# Designing a Minibinder against the Corynebacterium Nuclease NrnA

The target is the bifunctional oligoribonuclease and PAP phosphatase NrnA from *Corynebacterium*, and the binder is a minibinder of 89 residues.

Target sequence: MGAKQPVIVLDHHATNEGFGDINLVDAQAESTTSIVYDLCQALGVEITPDIAKCLYAGLVSDTGGFRWGRPRIHELAQSLVEHGADIQQISHNLVDTYSLDDVRLIGQVLVSLRTGQSTRNSTGTNVNIVIACGIIAWLKGHSRDAVESIADYVRGLQGVDLAVVLKEYAQQTWTISLRSDSWDVAAIAGVCGGGGHVHAAGMTLYGTEQEIIGDIVAAVAAAPETAKL

Starting binder sequence: MRVNASEPDGSLLLLNRHTDDSGPPKISRFPVDSSDLDRELRLEDDDGNAFRVKLERISDDQLRITARPEDGDDDDAVTTTVPLPESLR

Predicted starting complex, target first:
Amino acid sequence: MGAKQPVIVLDHHATNEGFGDINLVDAQAESTTSIVYDLCQALGVEITPDIAKCLYAGLVSDTGGFRWGRPRIHELAQSLVEHGADIQQISHNLVDTYSLDDVRLIGQVLVSLRTGQSTRNSTGTNVNIVIACGIIAWLKGHSRDAVESIADYVRGLQGVDLAVVLKEYAQQTWTISLRSDSWDVAAIAGVCGGGGHVHAAGMTLYGTEQEIIGDIVAAVAAAPETAKL
Amino acid sequence: MRVNASEPDGSLLLLNRHTDDSGPPKISRFPVDSSDLDRELRLEDDDGNAFRVKLERISDDQLRITARPEDGDDDDAVTTTVPLPESLR
Repeated sequence: MGAKQPVIVLDHHATNEGFGDINLVDAQAESTTSIVYDLCQALGVEITPDIAKCLYAGLVSDTGGFRWGRPRIHELAQSLVEHGADIQQISHNLVDTYSLDDVRLIGQVLVSLRTGQSTRNSTGTNVNIVIACGIIAWLKGHSRDAVESIADYVRGLQGVDLAVVLKEYAQQTWTISLRSDSWDVAAIAGVCGGGGHVHAAGMTLYGTEQEIIGDIVAAVAAAPETAKL
Repeated sequence: MRVNASEPDGSLLLLNRHTDDSGPPKISRFPVDSSDLDRELRLEDDDGNAFRVKLERISDDQLRITARPEDGDDDDAVTTTVPLPESLR
């Protein structure tokens, strides 16, 4: 009986291919939060403080802390606070306290940053890349949140088109974060079967550090011409 | 040439031809499922390049991928071992 219910997919990712029975994919939407918010309004569902908290957290995550999206993201944020999202409590719950060793790890990765380039197949244009790399020996015993924060330090580096964070959470298994203001990183990640948001995406690949870097350089080279924003 | 697997799309085989050829890098993606295990596959990219690929479950948690160009010999083969994708369990 219950196994026959339709699957409704709500998504704002440009790489979503509509795998549900009913697909509400809006690539122009700022976040899945905006789609859910509008659905609640259309259905007359009350946005309780608990719902507002979850929607607010999702909005912050999907906009990179309000770094991208249409101006509506600020109207949504204000409405969610008016519905009871407690900004101070949400910020406290979302921001972990880092140990001294976690901060030292971040420093170690940042000191060891490397630069590289990929040449685009379609245009011959060079894409300047910064690479942050955390090998398994460095990451063991550190909070996942501290490791994931490294992307925030490198995304805005002057003279860099693409920031890449390589995280070896298991032997020769790399969780890769891509960040860019000028390139559609979901499109780049999609070359390797990954995805995400236009400005923040990722993938998982296997191999040695040097092999992974080569794969990423190749993915940037092979990404569609439309990946340039 | 490298071979890999994609985690987000399930069992998606990646063939990357940038290191063994003079041409520009190319990454081709081929969906695979459990019926493809333990037999030789012939895969063709959208440029007409053909490959012989074998997917071997070598343990409960490990998959070995071997690939070579169809017009190459055994010295041209590449092998990688990856965690067994869920879709191939």

Every structure here is a computed model, and whether a substitution strengthened, weakened or preserved binding was also judged by computation, not measured; whether any of these designs really binds is unknown.

## N4Q/P8M/I27L

The first mutant combined N4Q, P8M and I27L in the starting design, which served as the first reference. It was predicted to impair binding severely, so the reference was kept.

In the reference, the binder's Asn4, on the first strand, used its side chain to hydrogen-bond to the backbone of the target's Tyr206 and also packed against that residue. Ile27, on the third strand, lay against the target's Val191, Ala218 and Ala219. Pro8, in a loop, made only marginal contact with the target's Gly193 and Gly194. The mutant gave no reliable placement, so its new contacts could not be read. Gln4 kept the amide group of asparagine but was longer, and the extra length may have fitted poorly. The three substitutions were not separated.

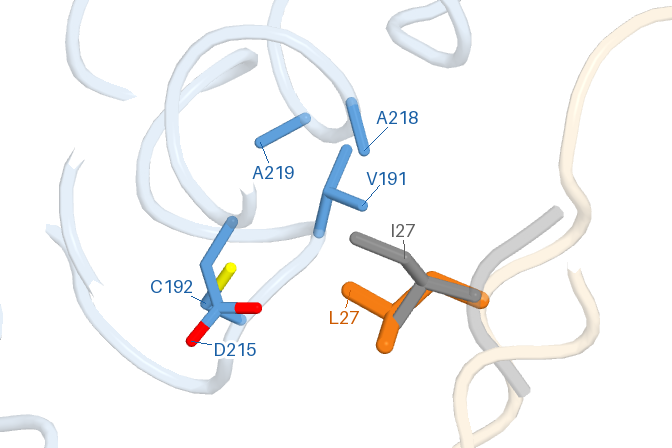
Close-up of I27L, with the variant laid onto the earlier design's pose: old side chain gray, new one orange, and the target's Val191, Cys192, Asp215, Ala218 and Ala219 blue. These views use one predicted model apiece and draw its polar contacts as dashes; only those that persist from model to model count as bonds in the text.

## P8F/L14M/P83A

The next mutant carried P8F, L14M and P83A. It ranked far worse than the reference, which stayed unchanged.

Leu14, on the binder's second strand, had packed against the target's Cys192, while Pro83, on the seventh strand, had rested on the target's Tyr206. Phe8 replaced the loop proline that sat at the edge of the target's glycines. Again the model did not settle on a trustworthy pose. Alanine is smaller than proline, so P83A probably offered less surface to the tyrosine, but its share of the loss is unknown.

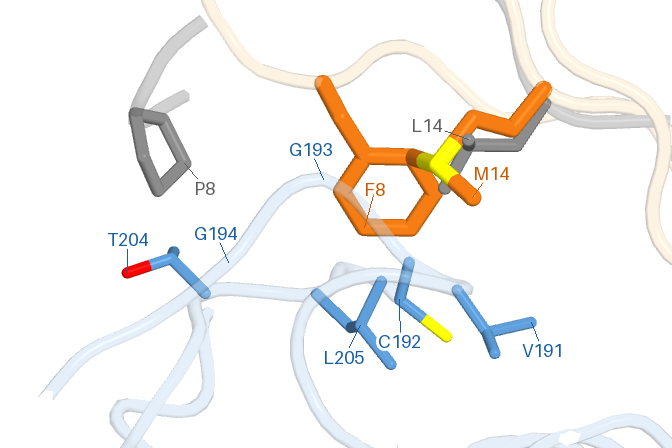
Close-up of P8F and L14M, with the variant laid onto the earlier design's pose, beside the target's Val191, Cys192, Gly193, Gly194, Thr204 and Leu205.

## P8V/D9L/P83E

Here P8V, D9L and P83E were made together. The modelled interface deteriorated sharply, and the reference was retained.

The binder's Asp9, a loop residue, had packed against the target's Gly193, and Pro83 had again covered the target's Tyr206. No new contacts could be assigned with confidence. One plausible contribution is that P83E put a charged side chain where a nonpolar one had faced an aromatic ring.

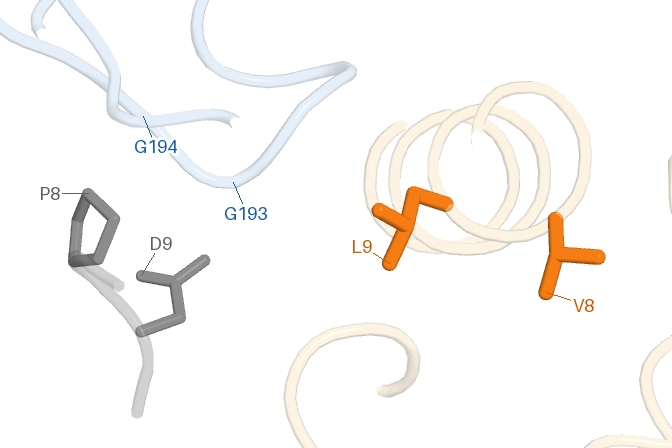
Close-up of D9L and P8V, with the variant laid onto the earlier design's pose, beside the target's Gly193 and Gly194.

## E7T/P25L

This mutant joined E7T in the loop to P25L on the third strand. The predicted effect was strongly negative, and neither substitution was carried forward.

The binder's Glu7 had packed against the target's Thr204 and Tyr206 and hydrogen-bonded to Tyr206. Pro25 had used its backbone to hydrogen-bond to the target's Asn121, while its ring packed against the target's Ala218 and Ala221. The mutant's pose was too uncertain to show what replaced these contacts. Threonine is shorter than glutamate and uncharged, so it may have failed to recover the Tyr206 contact.

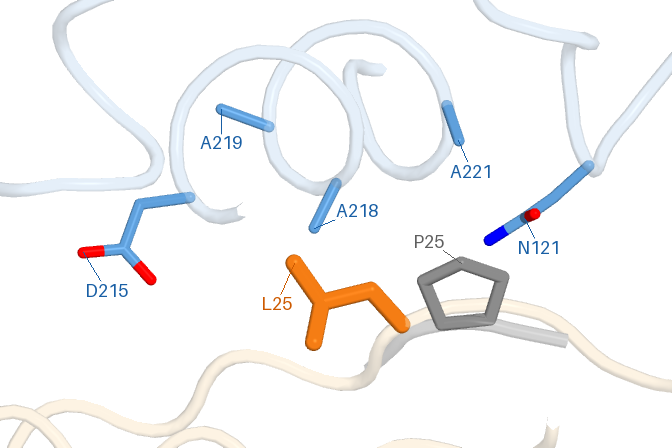
Close-up of P25L, with the variant laid onto the earlier design's pose, beside the target's Asn121, Asp215, Ala218, Ala219 and Ala221.

## D9P/P25Y

The substitutions D9P and P25Y came next. The mutant ranked far worse, so the reference again stood.

This time the new contacts could be read. The binder's Pro9 made only slight contact with the target's Gly193, where Asp9 had packed. Tyr25 still lay on the target's Ala218, but the contact with Ala221 and the backbone hydrogen bond to Asn121 were gone. Elsewhere, the binder's Ser6 lost its side-chain hydrogen bond to the backbone of the target's Gly193. The bulk of tyrosine may have been hard to place against small alanines, though the two substitutions cannot be judged separately.

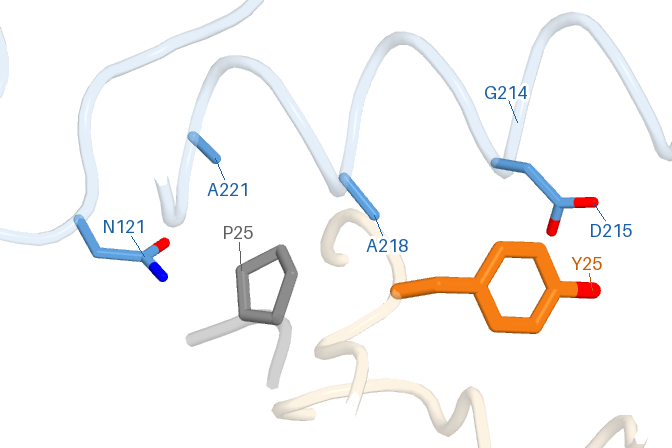
Close-up of P25Y beside the target's Asn121, Gly214, Asp215, Ala218 and Ala221.

## S6L/H18F/R29I

S6L, H18F and R29I were then combined. The modelled interaction became much weaker, and the reference did not change.

The side chains of the binder's Ser6 and Arg29 had hydrogen-bonded to the backbones of the target's Gly193 and Gly190, respectively. His18, on the second strand, had only grazed the target's Ala218. The variant had no dependable pose. Leucine and isoleucine have no side-chain group that can hydrogen-bond, so losing both polar anchors is a likely part of the penalty.

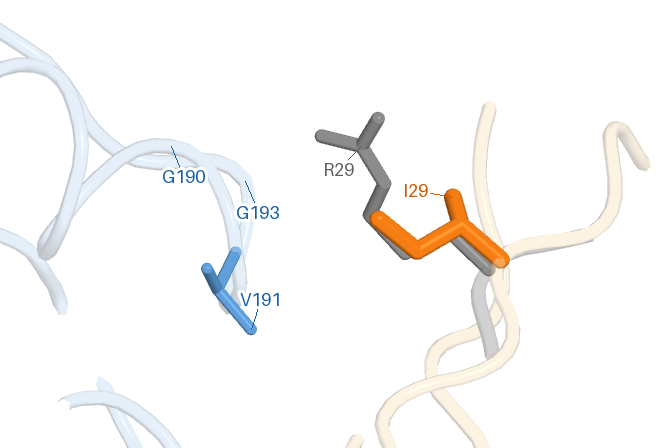
Close-up of R29I, with the variant laid onto the earlier design's pose, beside the target's Gly190, Val191 and Gly193.

## N4H/S6T/E7D

The following mutant held N4H, S6T and E7D, all near the start of the chain. It was predicted to impair binding severely, leaving the reference in place.

These positions had supplied the side-chain hydrogen bonds from the binder's Asn4 to the backbone of the target's Tyr206, from Ser6 to the backbone of Gly193, and from Glu7 to Tyr206. The replacements were fairly conservative: His4 was still polar, Thr6 kept a hydroxyl group and Asp7 kept a negative charge. With no confident placement, the contacts do not show which one mattered, but similar polarity alone was evidently not enough.

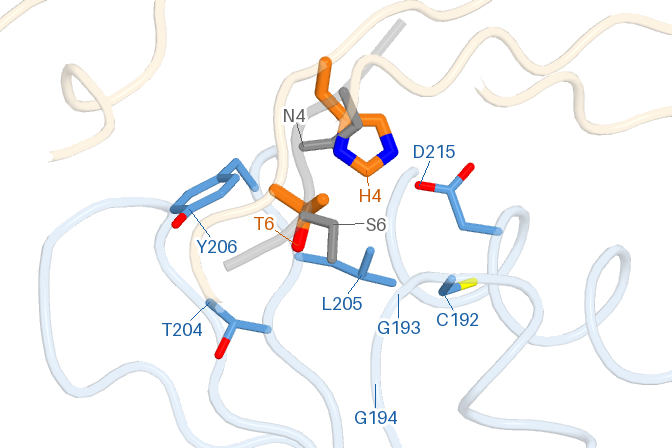
Close-up of N4H and S6T beside the target's Cys192, Gly193, Gly194, Thr204, Leu205, Tyr206 and Asp215.

## P24N/P25K

In this mutant, P24N and P25K replaced neighbouring prolines on the third strand. It ranked better than the reference, and both substitutions were carried forward.

The binder's Asn24 packed against the target's Asn121, as Pro24 had. Lys25 retained the backbone hydrogen bond to Asn121 and the packing on Ala218, but not the contact with Ala221. Nearby, the binder's Leu15 now packed against the target's Cys192 and Arg17 against Asp215. A polar Asn24 facing a polar Asn121 is a reasonable match, but the contacts do not settle how the gain was shared between the two changes.

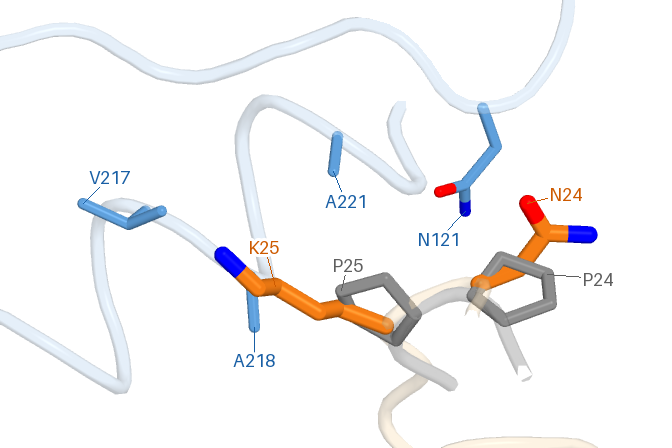
Close-up of P25K and P24N beside the target's Asn121, Val217, Ala218 and Ala221.

## R2K/N4D/K25L

Against the new reference, R2K, N4D and K25L were introduced. The mutant ranked far worse, and Lys25 stayed in the reference with Arg2 and Asn4.

The binder's Arg2 formed salt bridges with the target's Glu211 and Asp215, and its side chain hydrogen-bonded to the backbone of Tyr206. Asn4 also bonded to that backbone and, in this reference, to Asp215. No reliable new pose emerged. Lys2 preserved the positive charge, whereas Asp4 placed a negative charge near the target's acidic Asp215, where repulsion is a likely cost.

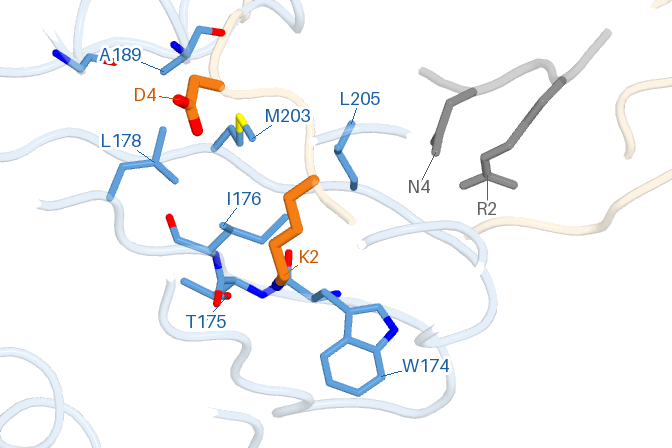
Close-up of R2K and N4D, with the variant laid onto the earlier design's pose, beside the target's Trp174, Thr175, Ile176, Leu178, Val185, Ala189, Met203 and Leu205.

## R2M/I27L

R2M was paired with I27L, the latter returning in a new background. The predicted effect was strongly negative, and the reference was kept.

The binder's Met2 packed only against the target's Glu211, losing the salt bridges and the hydrogen bond to the backbone of Tyr206. Leu27, by contrast, still covered the target's Val191, Ala218 and Ala219 and added Asp215. Arg17 lost its packing on Asp215. Methionine is uncharged and cannot replace arginine's salt bridges, which probably explains part of the decline.

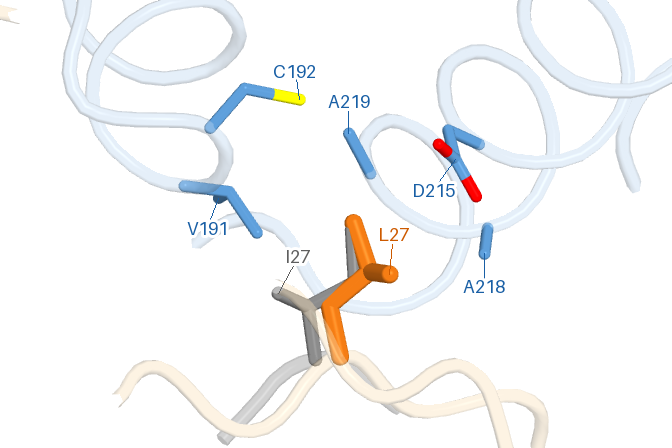
Close-up of I27L beside the target's Val191, Cys192, Asp215, Ala218 and Ala219.

## S6G/R17L/R29L

This mutant contained S6G, R17L and R29L. The modelled interface deteriorated greatly, and none of the three was retained.

In the reference, the side chains of the binder's Ser6, Arg17 and Arg29 hydrogen-bonded to the backbones of the target's Cys192, Gly214 and Gly190. Arg17 also formed a salt bridge with Asp215. The mutant was placed differently on the target: Leu17 made backbone-to-backbone hydrogen bonds with the target's Leu10 and His12, while Gly6 and Leu29 made only marginal contacts. All three new side chains lack hydrogen-bonding groups, which may have helped to release the original pose.

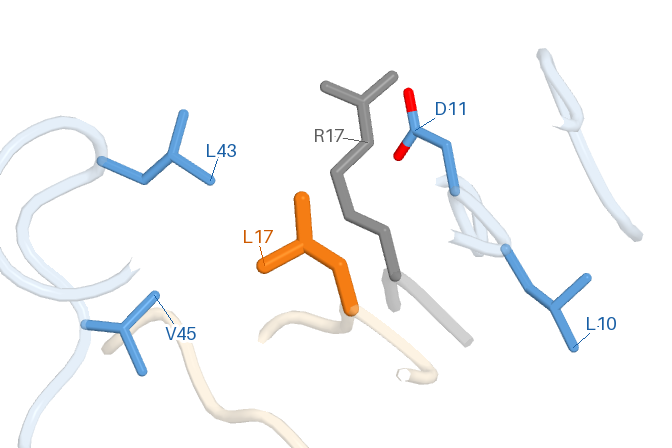
Close-up of R17L, with the old binder laid onto the new pose, beside the target's Leu10, Asp11, Leu43 and Val45.

## D9N/N16V/R17F

D9N in the loop was combined with N16V and R17F on the second strand. The mutant was predicted to improve binding, and all three substitutions entered the reference.

Positions 9 and 16 had no steady contact with the target before or after the change. The binder's Phe17 gave up the salt bridge and the hydrogen bond of Arg17, but packed against the target's Cys192, Asp215 and Ala218. Lys25 also gained contact with Ala221, and Thr80 with Tyr206, while Arg2 stopped packing on Asp215. An aromatic side chain probably suits the nonpolar part of this patch, though the gain belongs to the combination.

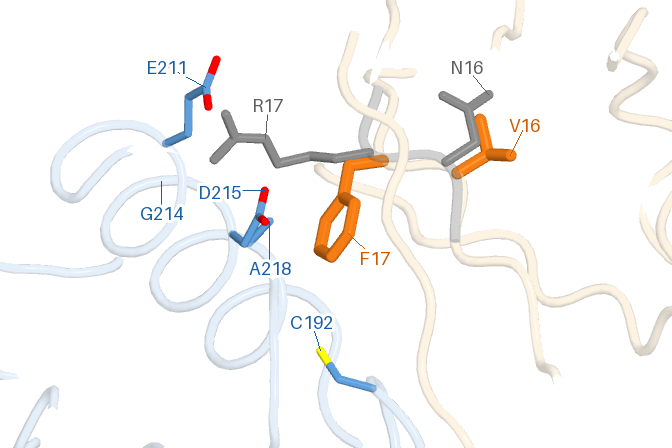
Close-up of R17F and N16V beside the target's Cys192, Glu211, Gly214, Asp215 and Ala218.

## R2Q/A5F/N24Q

The next mutant brought together R2Q, A5F and N24Q. It ranked far worse, and the reference stayed as it was.

The binder shifted to another pose. Gln2 merely grazed the target's Val191 and Ala222 in place of Arg2's salt bridges with Glu211 and Asp215. Phe5 had slight contact with Ala218, and Gln24 no longer held steady contact with Asn121. Glutamine is polar but uncharged, so it could not restore the salt bridges, a probable contributor to the loss.

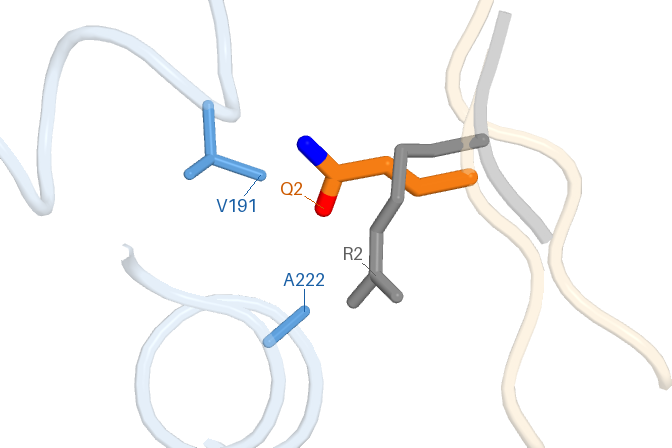
Close-up of R2Q, with the old binder laid onto the new pose, beside the target's Val191 and Ala222.

## R2A/P8A/V82T

R2A, P8A and V82T were tested together. The modelled interaction weakened severely, and the reference was not replaced.

The pose changed here too. The binder's Ala2 just touched the target's Ala222, Ala8 packed against Gln210 and Glu211, and Thr82 lost the contact that Val82 had made with Tyr206. Alanine's small, uncharged side chain could not replace arginine's reach or charge, which likely mattered more than the new contact at position 8.

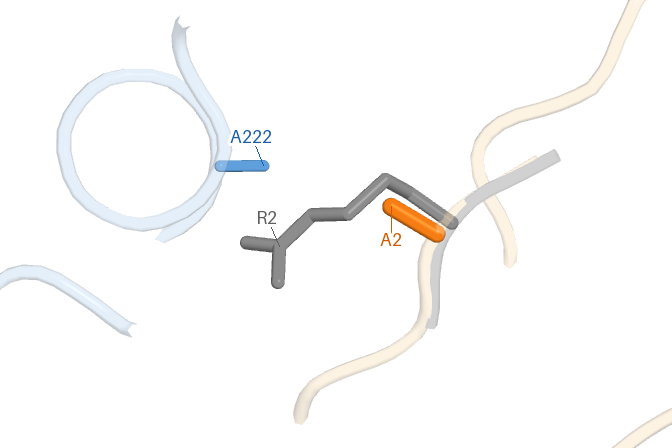
Close-up of R2A, with the old binder laid onto the new pose, beside the target's Ala222.

## N4Y/S6T

This mutant paired N4Y with S6T on the first strand. It ranked worse, a plain loss rather than a drastic one, and the reference was retained.

The binder's Tyr4 still packed against the target's Leu205 and Tyr206, but lost Asn4's hydrogen bonds to the backbone of Tyr206 and to Asp215. Thr6 barely reached Cys192 and Gly193, without Ser6's hydrogen bond to the backbone of Cys192. Some contacts were gained: Arg2 packed on Asp215, Lys25 on Val217, and Arg29 hydrogen-bonded to the backbone of Val191. Thr80 lost its contact with Tyr206. The added aromatic bulk apparently did not make up for the lost polar contacts.

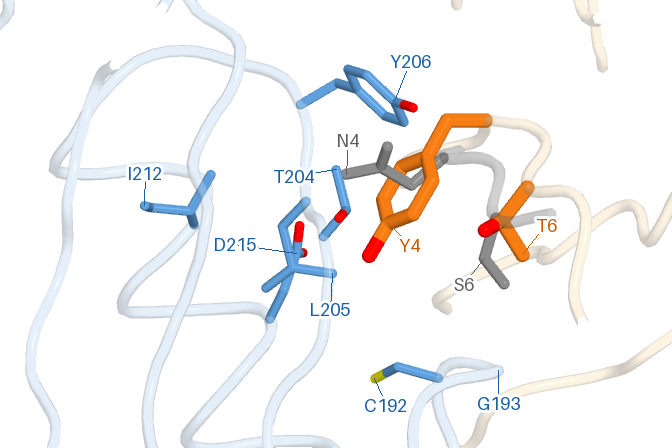
Close-up of N4Y and S6T beside the target's Cys192, Gly193, Thr204, Leu205, Tyr206, Ile212 and Asp215.

## The Best Design

The best design was the reference carrying P24N/P25K and D9N/N16V/R17F. It ranked far better than the starting design, and its predicted interface was confident.

Final binder sequence: MRVNASEPNGSLLLLVFHTDDSGNKKISRFPVDSSDLDRELRLEDDDGNAFRVKLERISDDQLRITARPEDGDDDDAVTTTVPLPESLR

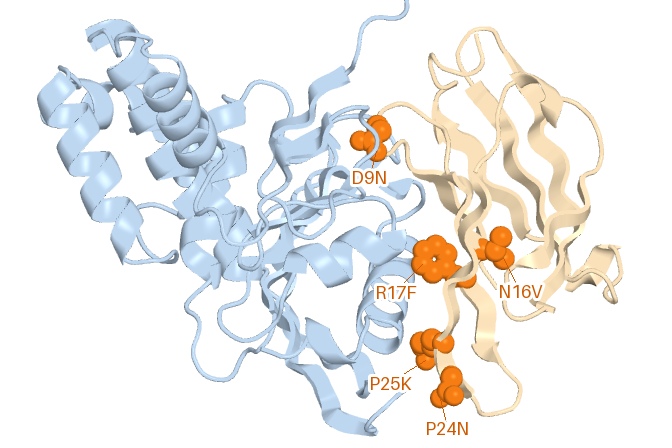
The whole final complex, with the target pale blue, the binder pale orange, and the side chains that differ from the start shown as orange spheres.

## What This Target Wants from a Binder

The predictions favor polar anchors on the binder's first strand. Arginine at position 2 faced the target's acidic Glu211 and Asp215, and mutants with lysine, methionine, glutamine or alanine there all ranked far worse. Asparagine at position 4 and serine at position 6 were likewise kept over every alternative tried. Even close relatives, glutamine at 4 and threonine at 6, appeared only in losing mutants, so both size and polarity seem to matter. Other substitutions were always present, so no single position can be blamed with certainty.

On the third strand, the predictions favor asparagine at 24, lysine at 25, isoleucine at 27 and arginine at 29. Leucine and tyrosine at 25 appeared only in losing combinations. Leucine at 27 kept the nonpolar contacts in one losing mutant, so its own effect remains open. Nonpolar replacements of Arg29 are best avoided, since they cannot supply its hydrogen bond to the target's backbone.

At position 17, phenylalanine was favored within a winning combination, whereas leucine occurred in a mutant that moved to another pose. A nonpolar side chain is therefore not enough by itself. Leu15 added nonpolar cover over the target's Cys192. The contacts do not explain what asparagine at 9 or valine at 16 contributed.

On the seventh strand, Thr80, Val82 and Pro83 gathered around the target's Tyr206. The predictions favor keeping compact, largely nonpolar cover there and avoiding a charge at position 83. Pro8 is also best left alone for now, as every mutant that changed it ranked far worse, though never on its own. The broad pattern is a charged and polar edge facing Glu211, Asp215 and exposed backbone, beside a nonpolar patch over Cys192, Val191 and the helix alanines.